Student: A proline in one of the target's loops lies among several aromatic rings of an 80-residue minibinder. The target is a bacterial integron gene cassette protein.

Target sequence: MTTDPHIHVEQKVLEAGAAMRGVITSMLGRAVDAPSVVTTGCGIEVPYAMTSTRPESVTCLPCRQHAHREYLRFADQVERLSQNPVMPIDGDAVSKIRDLAKRFS

Starting binder: QSFKFSKKQKKEIKKLAKKLKKKLGFTDLNADDLIDIVGKFPFKSEKQLEKFLEMIKDAIDKGDKSFFNNLIFIAYISNQ

Backbone model:
Amino acid sequence: MTTDPHIHVEQKVLEAGAAMRGVITSMLGRAVDAPSVVTTGCGIEVPYAMTSTRPESVTCLPCRQHAHREYLRFADQVERLSQNPVMPIDGDAVSKIRDLAKRFS
Amino acid sequence: QSFKFSKKQKKEIKKLAKKLKKKLGFTDLNADDLIDIVGKFPFKSEKQLEKFLEMIKDAIDKGDKSFFNNLIFIAYISNQ
């Protein structure tokens, strides 16, 4: 078993994990409590400091593949949601999500 | 650019924030946060906003965590 110091992504990239903290810190301008340990996209538990939401910082290949698949799946969901005229979704939202997915590939 | 909410609309959003915390476990968001998040969406009319808030309320009542997570992330991505 190695202890290589890879940078990972949280397994739950789209739920109450990294994305939610990203919204609170970058959009709303507030500090949030982060967990000390998180489950990664590759299925291990690591200190939170060994994770990133930035594709360019993530070095763990299985975590990159996990995030890539999750963001592509999310883009398809948003595309379907955008067909509902009640949904106030910006015209470039789907392309932005697909670009983010590409940055993890 | 935030949508300008009426007093009534802000009150409704604050109620939804309490339900969201209680029913779906989103404890990191307060009521003002939800007002800010909803305000980031490009509403075309007050009618669209009202229908959207009804949809959020329905999702919370049904425990549809996935729908709400999708909305939060859409707001995040749209503001990057």

What surrounds that proline?

Tutor: Target Pro88 shares its loop with Val86, Met87, Ile89 and Asp90. Another hydrophobic stretch of the site includes Met20, Val23, Met27 and Leu28, followed by Arg30. All structures and binding effects here are computed, and none has been tested experimentally. Each candidate is compared with the template, the best design so far, on which it is built.

Student: What does Lys51Tyr do in the binder's third helix?

Tutor: It is predicted to bind about as well, so the template stays. Lysine rests against target Val86, whereas tyrosine only grazes it.

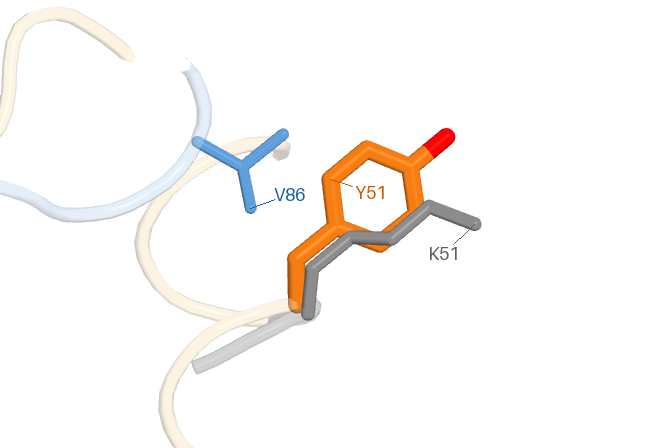
Lys51Tyr beside target Val86, with the old side chain gray, the new one orange and target residues blue. Only one of the repeated predictions is pictured each time, with dashes for its possible hydrogen bonds; only those that persist from model to model count as bonds in the text.

Student: And Leu29Met, in a binder loop?

Tutor: Predicted binding hardly changes, and leucine stays. Methionine trades contact with target Met20 for glancing contacts with Ile24 and Arg30.

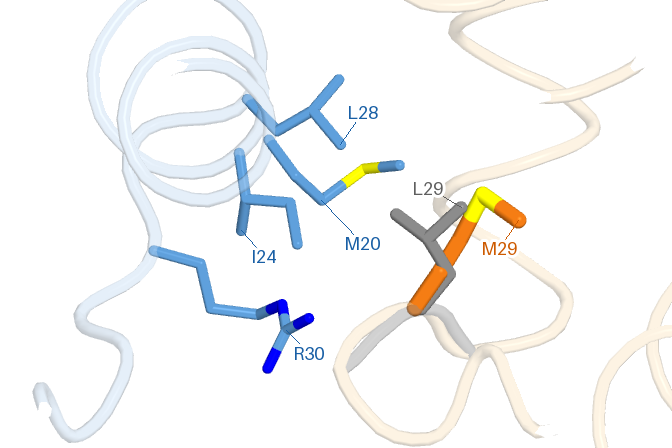
Leu29Met with target Met20, Ile24, Leu28 and Arg30.

Student: What about Phe41Val + Phe67Glu, in a loop and the fourth helix?

Tutor: This candidate is predicted to bind far worse and is dropped. Binder Phe41 meets target Pro88, and Phe67 meets target Leu81 and Met87; neither replacement keeps a steady contact. Valine may be too short and glutamate too polar for these surfaces, but their effects cannot be separated.

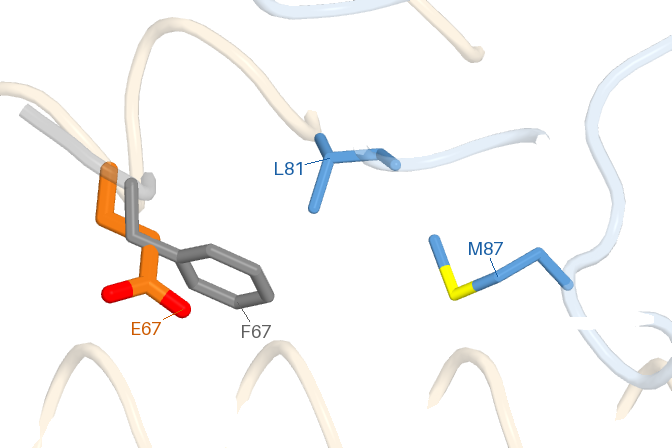
Phe67Glu with target Leu81 and Met87.

Student: How does Phe73Met + Ser78Met fare in the fourth helix?

Tutor: It is predicted to bind better and becomes the template. Met73 keeps the ring's contacts with target Leu14, Ala19 and Phe74 and adds Val23. Where serine only skims the surface, Met78 lies against target Ile89 and Asp90. Flexible nonpolar chains may fit these spots more closely, though either mutation could be responsible.

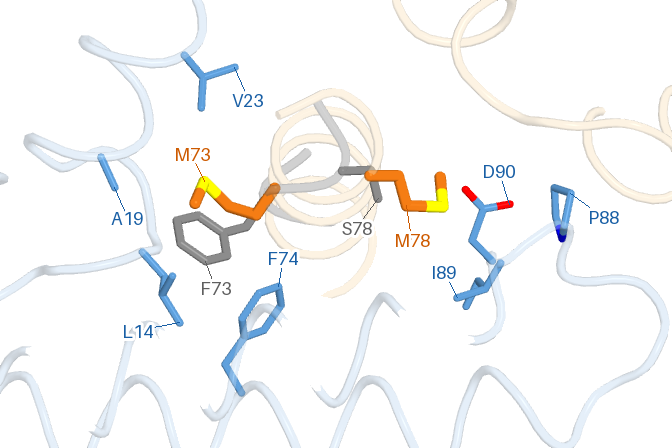
Phe73Met + Ser78Met with target Leu14, Ala19, Val23, Phe74, Ile89 and Asp90.

Student: And Asp36Thr + Met78Lys?

Tutor: The prediction is for similar binding, so neither is kept. In the second helix, threonine touches target Leu28 as aspartate does. Lys78 exchanges packing against target Ile89 and Asp90 for a salt bridge to Asp90, possibly an even trade.

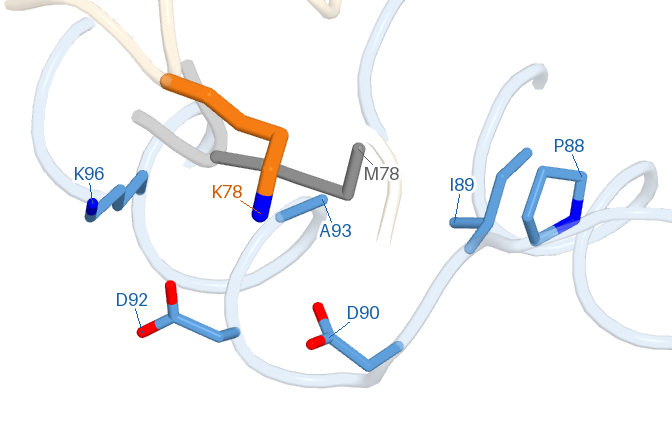
Met78Lys with target Ile89, Asp90 and neighboring residues.

Student: What happens with Asp33Phe in the second helix?

Tutor: It is predicted to bind worse, so aspartate stays. Asp33 touches target Leu28 and forms a salt bridge with Arg30. The ring instead meets target Val23, Ser26 and Met27, and binder Asp28 loses its backbone hydrogen bond to Arg30. The new packing apparently cannot repay those polar links.

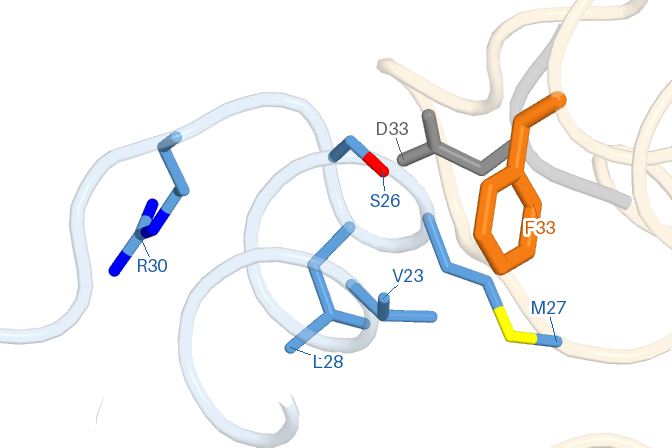
Asp33Phe with target Val23, Ser26, Met27, Leu28 and Arg30.

Student: And Met55Leu in the third helix?

Tutor: Binding is expected to be much the same, and methionine stays. Leucine keeps contact with target Val86 but gives up Met87, a contact that seems dispensable here.

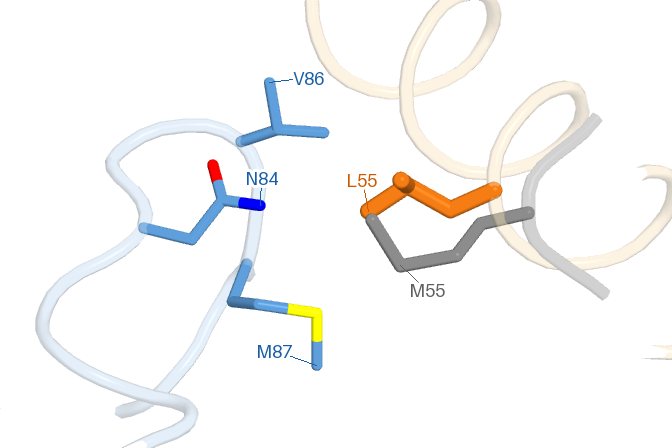
Met55Leu with target Asn84, Val86 and Met87.

Student: What about Asp36Asn?

Tutor: It is predicted to bind comparably, leaving the template unchanged. Both side chains lean on target Leu28, suggesting that the charge matters little.

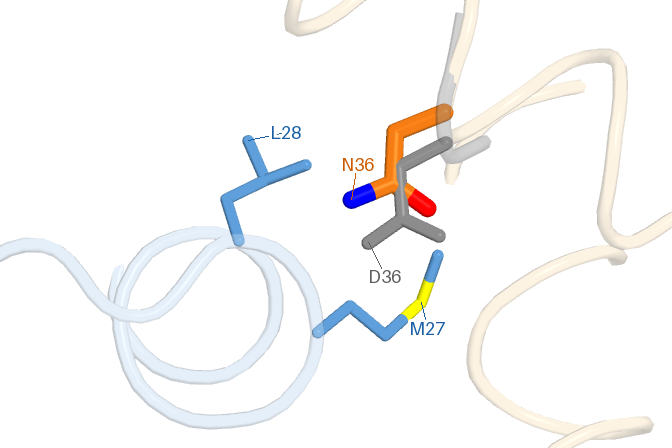
Asp36Asn with target Met27 and Leu28.

Student: What follows from Phe52Trp + Phe67Arg, in the third and fourth helices?

Tutor: Far worse binding is predicted, and both are discarded. Trp52 retains target Pro88 but loses Met87, while Arg67 loses a faint contact with target Leu81. Binder Phe41, Pro42 and Phe43 all leave Pro88. The larger ring, the new charge or both may dislodge this cluster.

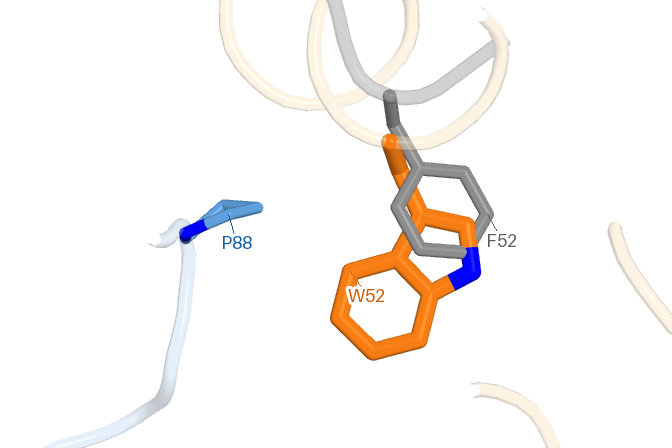
Phe52Trp with target Pro88, the old binder overlaid on the new pose.

Student: And Asp28Leu + Met78Gln?

Tutor: This pair is predicted to bind about equally well and is not adopted. In its loop, binder Leu28 keeps the backbone hydrogen bond to target Arg30 and adds contact with Ile24. Gln78 retains target Ile89 and Asp90, reaches Ala93 and hydrogen-bonds to the Asp90 backbone. Extra contacts need not bring a gain.

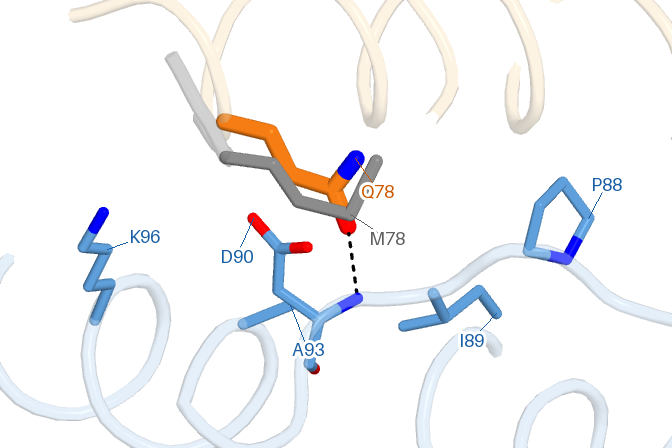
Met78Gln with target Ile89, Asp90 and Ala93.

Student: How about Asp33Gln + Met78Phe?

Tutor: That candidate is predicted to bind worse and is set aside. Phe78 keeps methionine's partners and adds target Ala93. Gln33 still touches target Leu28, but the salt bridge and binder Asp28's backbone bond to Arg30 both disappear. The parallel with Asp33Phe points to the lost aspartate, although Phe78 may contribute.

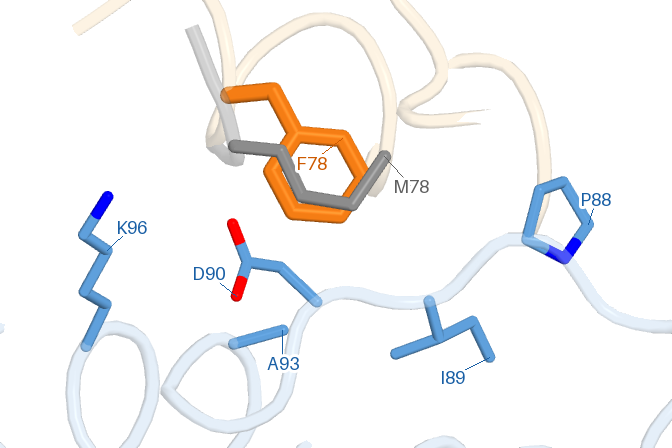
Met78Phe with target Ile89, Asp90 and Ala93.

Student: What does Asn69His do in the fourth helix?

Tutor: Predicted binding stays level, so asparagine remains. Either residue sits against target Glu15 and Met20.

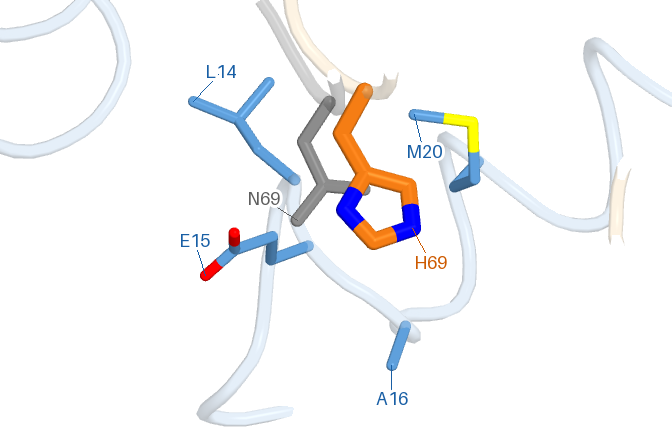
Asn69His with target Leu14, Glu15, Ala16 and Met20.

Student: And Met55Lys?

Tutor: It is predicted to bind much like the template, which stays. Lysine keeps target Met87, perhaps through its hydrocarbon stem, but loses Val86. Binder Gln48 also loses its hydrogen bond to the Val86 backbone.

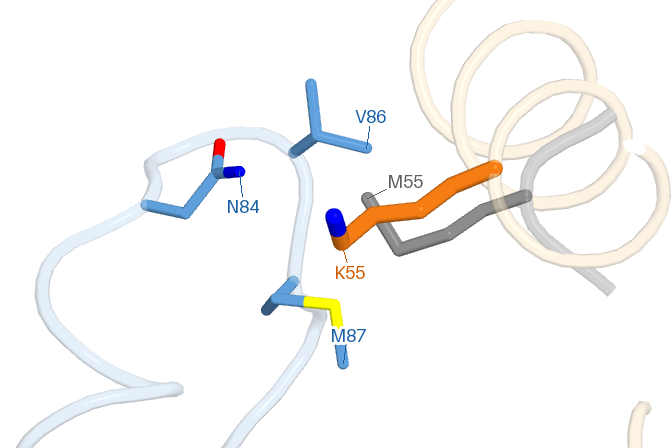
Met55Lys with target Asn84, Val86 and Met87.

Student: What about Asp36Val + Lys51Gln?

Tutor: No clear change in binding is predicted, and neither carries forward. Val36 still meets target Leu28, and Gln51 still meets target Val86.

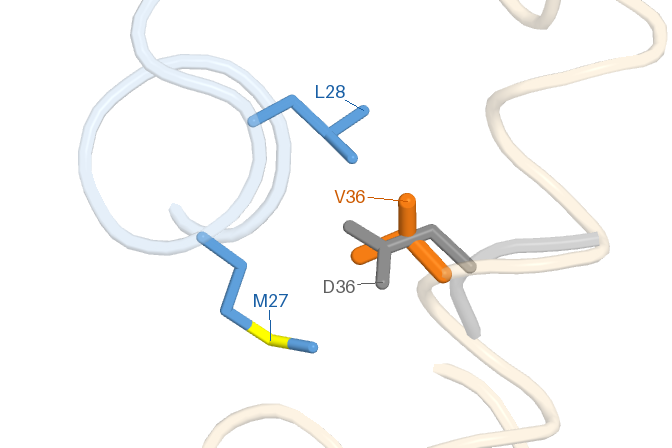
Asp36Val with target Met27 and Leu28.

Student: And Phe68Ile in the fourth helix?

Tutor: This one is predicted to bind better, making it the template. Neither residue steadily touches the target, so the contacts do not explain the gain. A change in the binder's internal packing is one possibility.

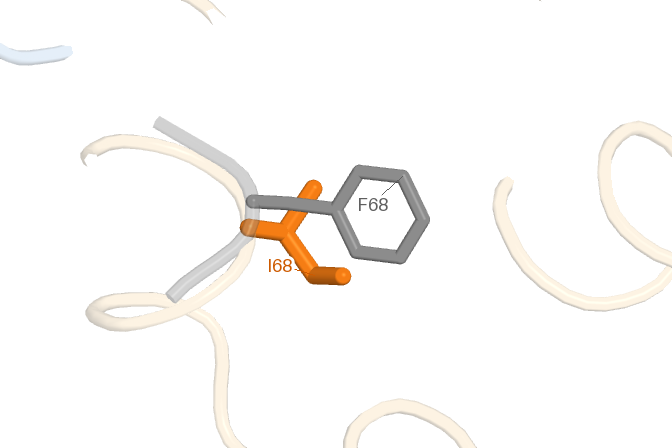
Phe68Ile, with no target residue close enough to draw.

Student: How does Ile37Leu + Phe41Asn fare, in the second helix and the following loop?

Tutor: It is predicted to bind far worse and is rejected. Position 37 loses light contacts with target Met27 and Leu28, and position 41 loses target Pro88. As with valine there, removing the ring is a plausible cause, but neither candidate isolates it.

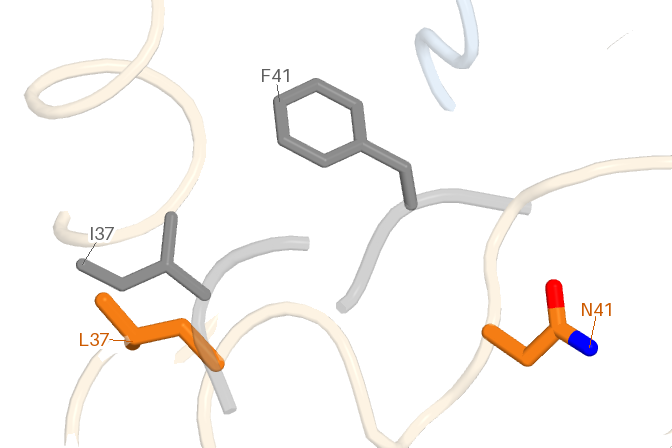
Ile37Leu + Phe41Asn, the old binder overlaid on the new pose, with no target residue close enough to draw.

Student: What about Leu34Phe + Phe43Tyr, in that same helix and loop?

Tutor: Better binding is predicted, and both enter the template. Position 34 has no steady target contact before or after, and Tyr43 meets target Pro88 as phenylalanine does. Elsewhere, binder Phe67 gains target Met87 and binder Met78 gains target Ala93. The fit may shift subtly, though neither mutation can be credited alone.

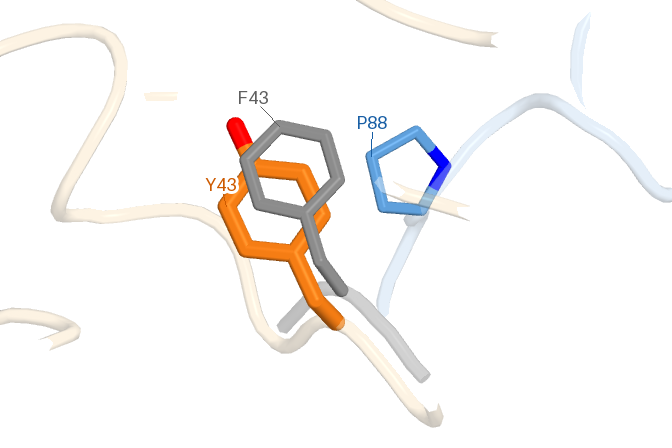
Phe43Tyr with target Pro88.

Student: And Ala31Gly + Leu49Ala, in the second and third helices?

Tutor: The candidate is predicted to bind about the same, so the template holds. Neither position steadily contacts the target in either form.

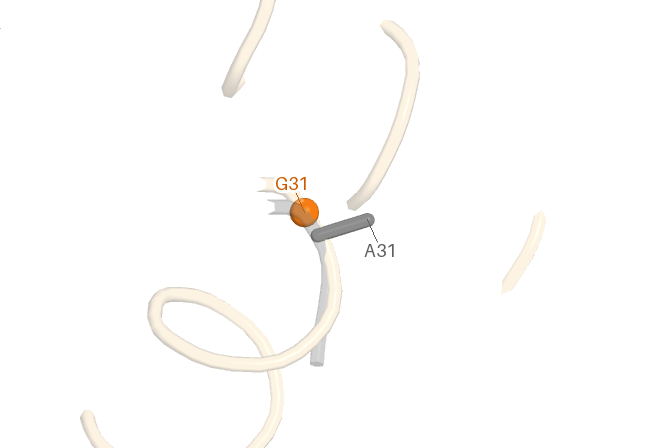
Ala31Gly, with no target residue close enough to draw.

Student: What does Asp28Leu + Ala31Gly do?

Tutor: It is predicted to bind worse and is not kept. Binder Leu28 again adds target Ile24 and preserves the backbone bond to Arg30, while position 31 still lacks a steady contact. Each mutation also appears in a neutral pair, and the contacts leave this decline unexplained.

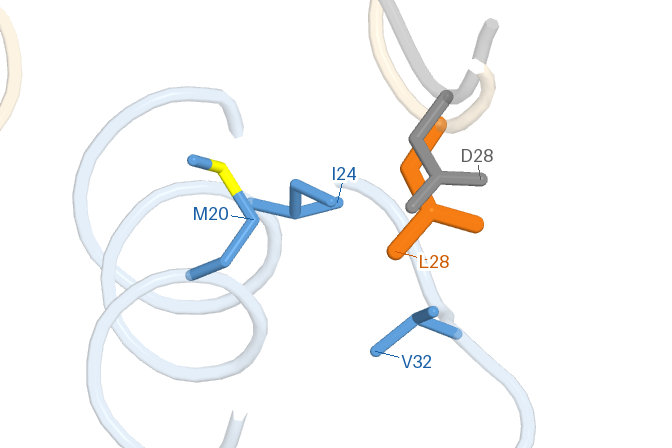
Asp28Leu with target Met20, Ile24 and Val32.

Student: Which design is best overall?

Tutor: The one carrying Leu34Phe + Phe43Tyr + Phe68Ile + Phe73Met + Ser78Met. It is predicted to bind far better than the start, with a confidently modeled interface.

Final binder: QSFKFSKKQKKEIKKLAKKLKKKLGFTDLNADDFIDIVGKFPYKSEKQLEKFLEMIKDAIDKGDKSFINNLIMIAYIMNQ

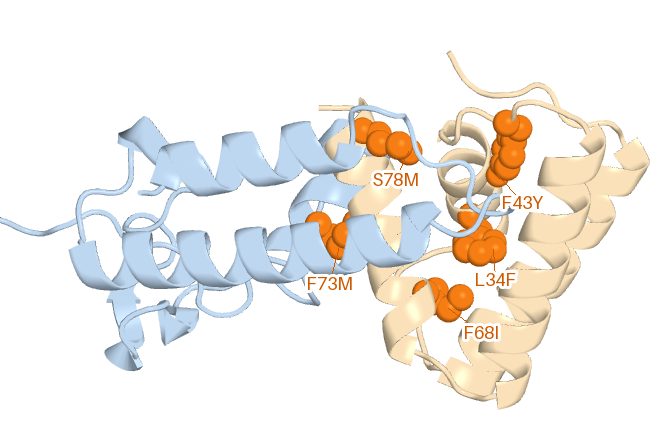
The final complex, with the target pale blue, the binder pale orange and side chains that differ from the start as orange spheres.

Student: So what does this target want from a binder?

Tutor: The predictions favor aromatic rings at binder positions 41, 43 and 52 around target Pro88, with binder Phe67 against target Leu81 and Met87. Binder Gln48 hydrogen-bonds to that loop's backbone. They also favor aspartate at binder position 33, paired with target Arg30.

The binder's fourth helix supplies a broad nonpolar face, with methionines at 73 and 78 favored together, although 78 appears to accept long polar side chains too. Binder positions 36, 51 and 55 tolerate varied chemistry. Positions without target contacts can also matter: Ile68 is favored, as is Phe34 when paired with Tyr43.

The changes to avoid are replacing binder Asp33, combining Asp28Leu with Ala31Gly and, judging from paired mutations only, removing the ring at 41 or putting a charge at 67.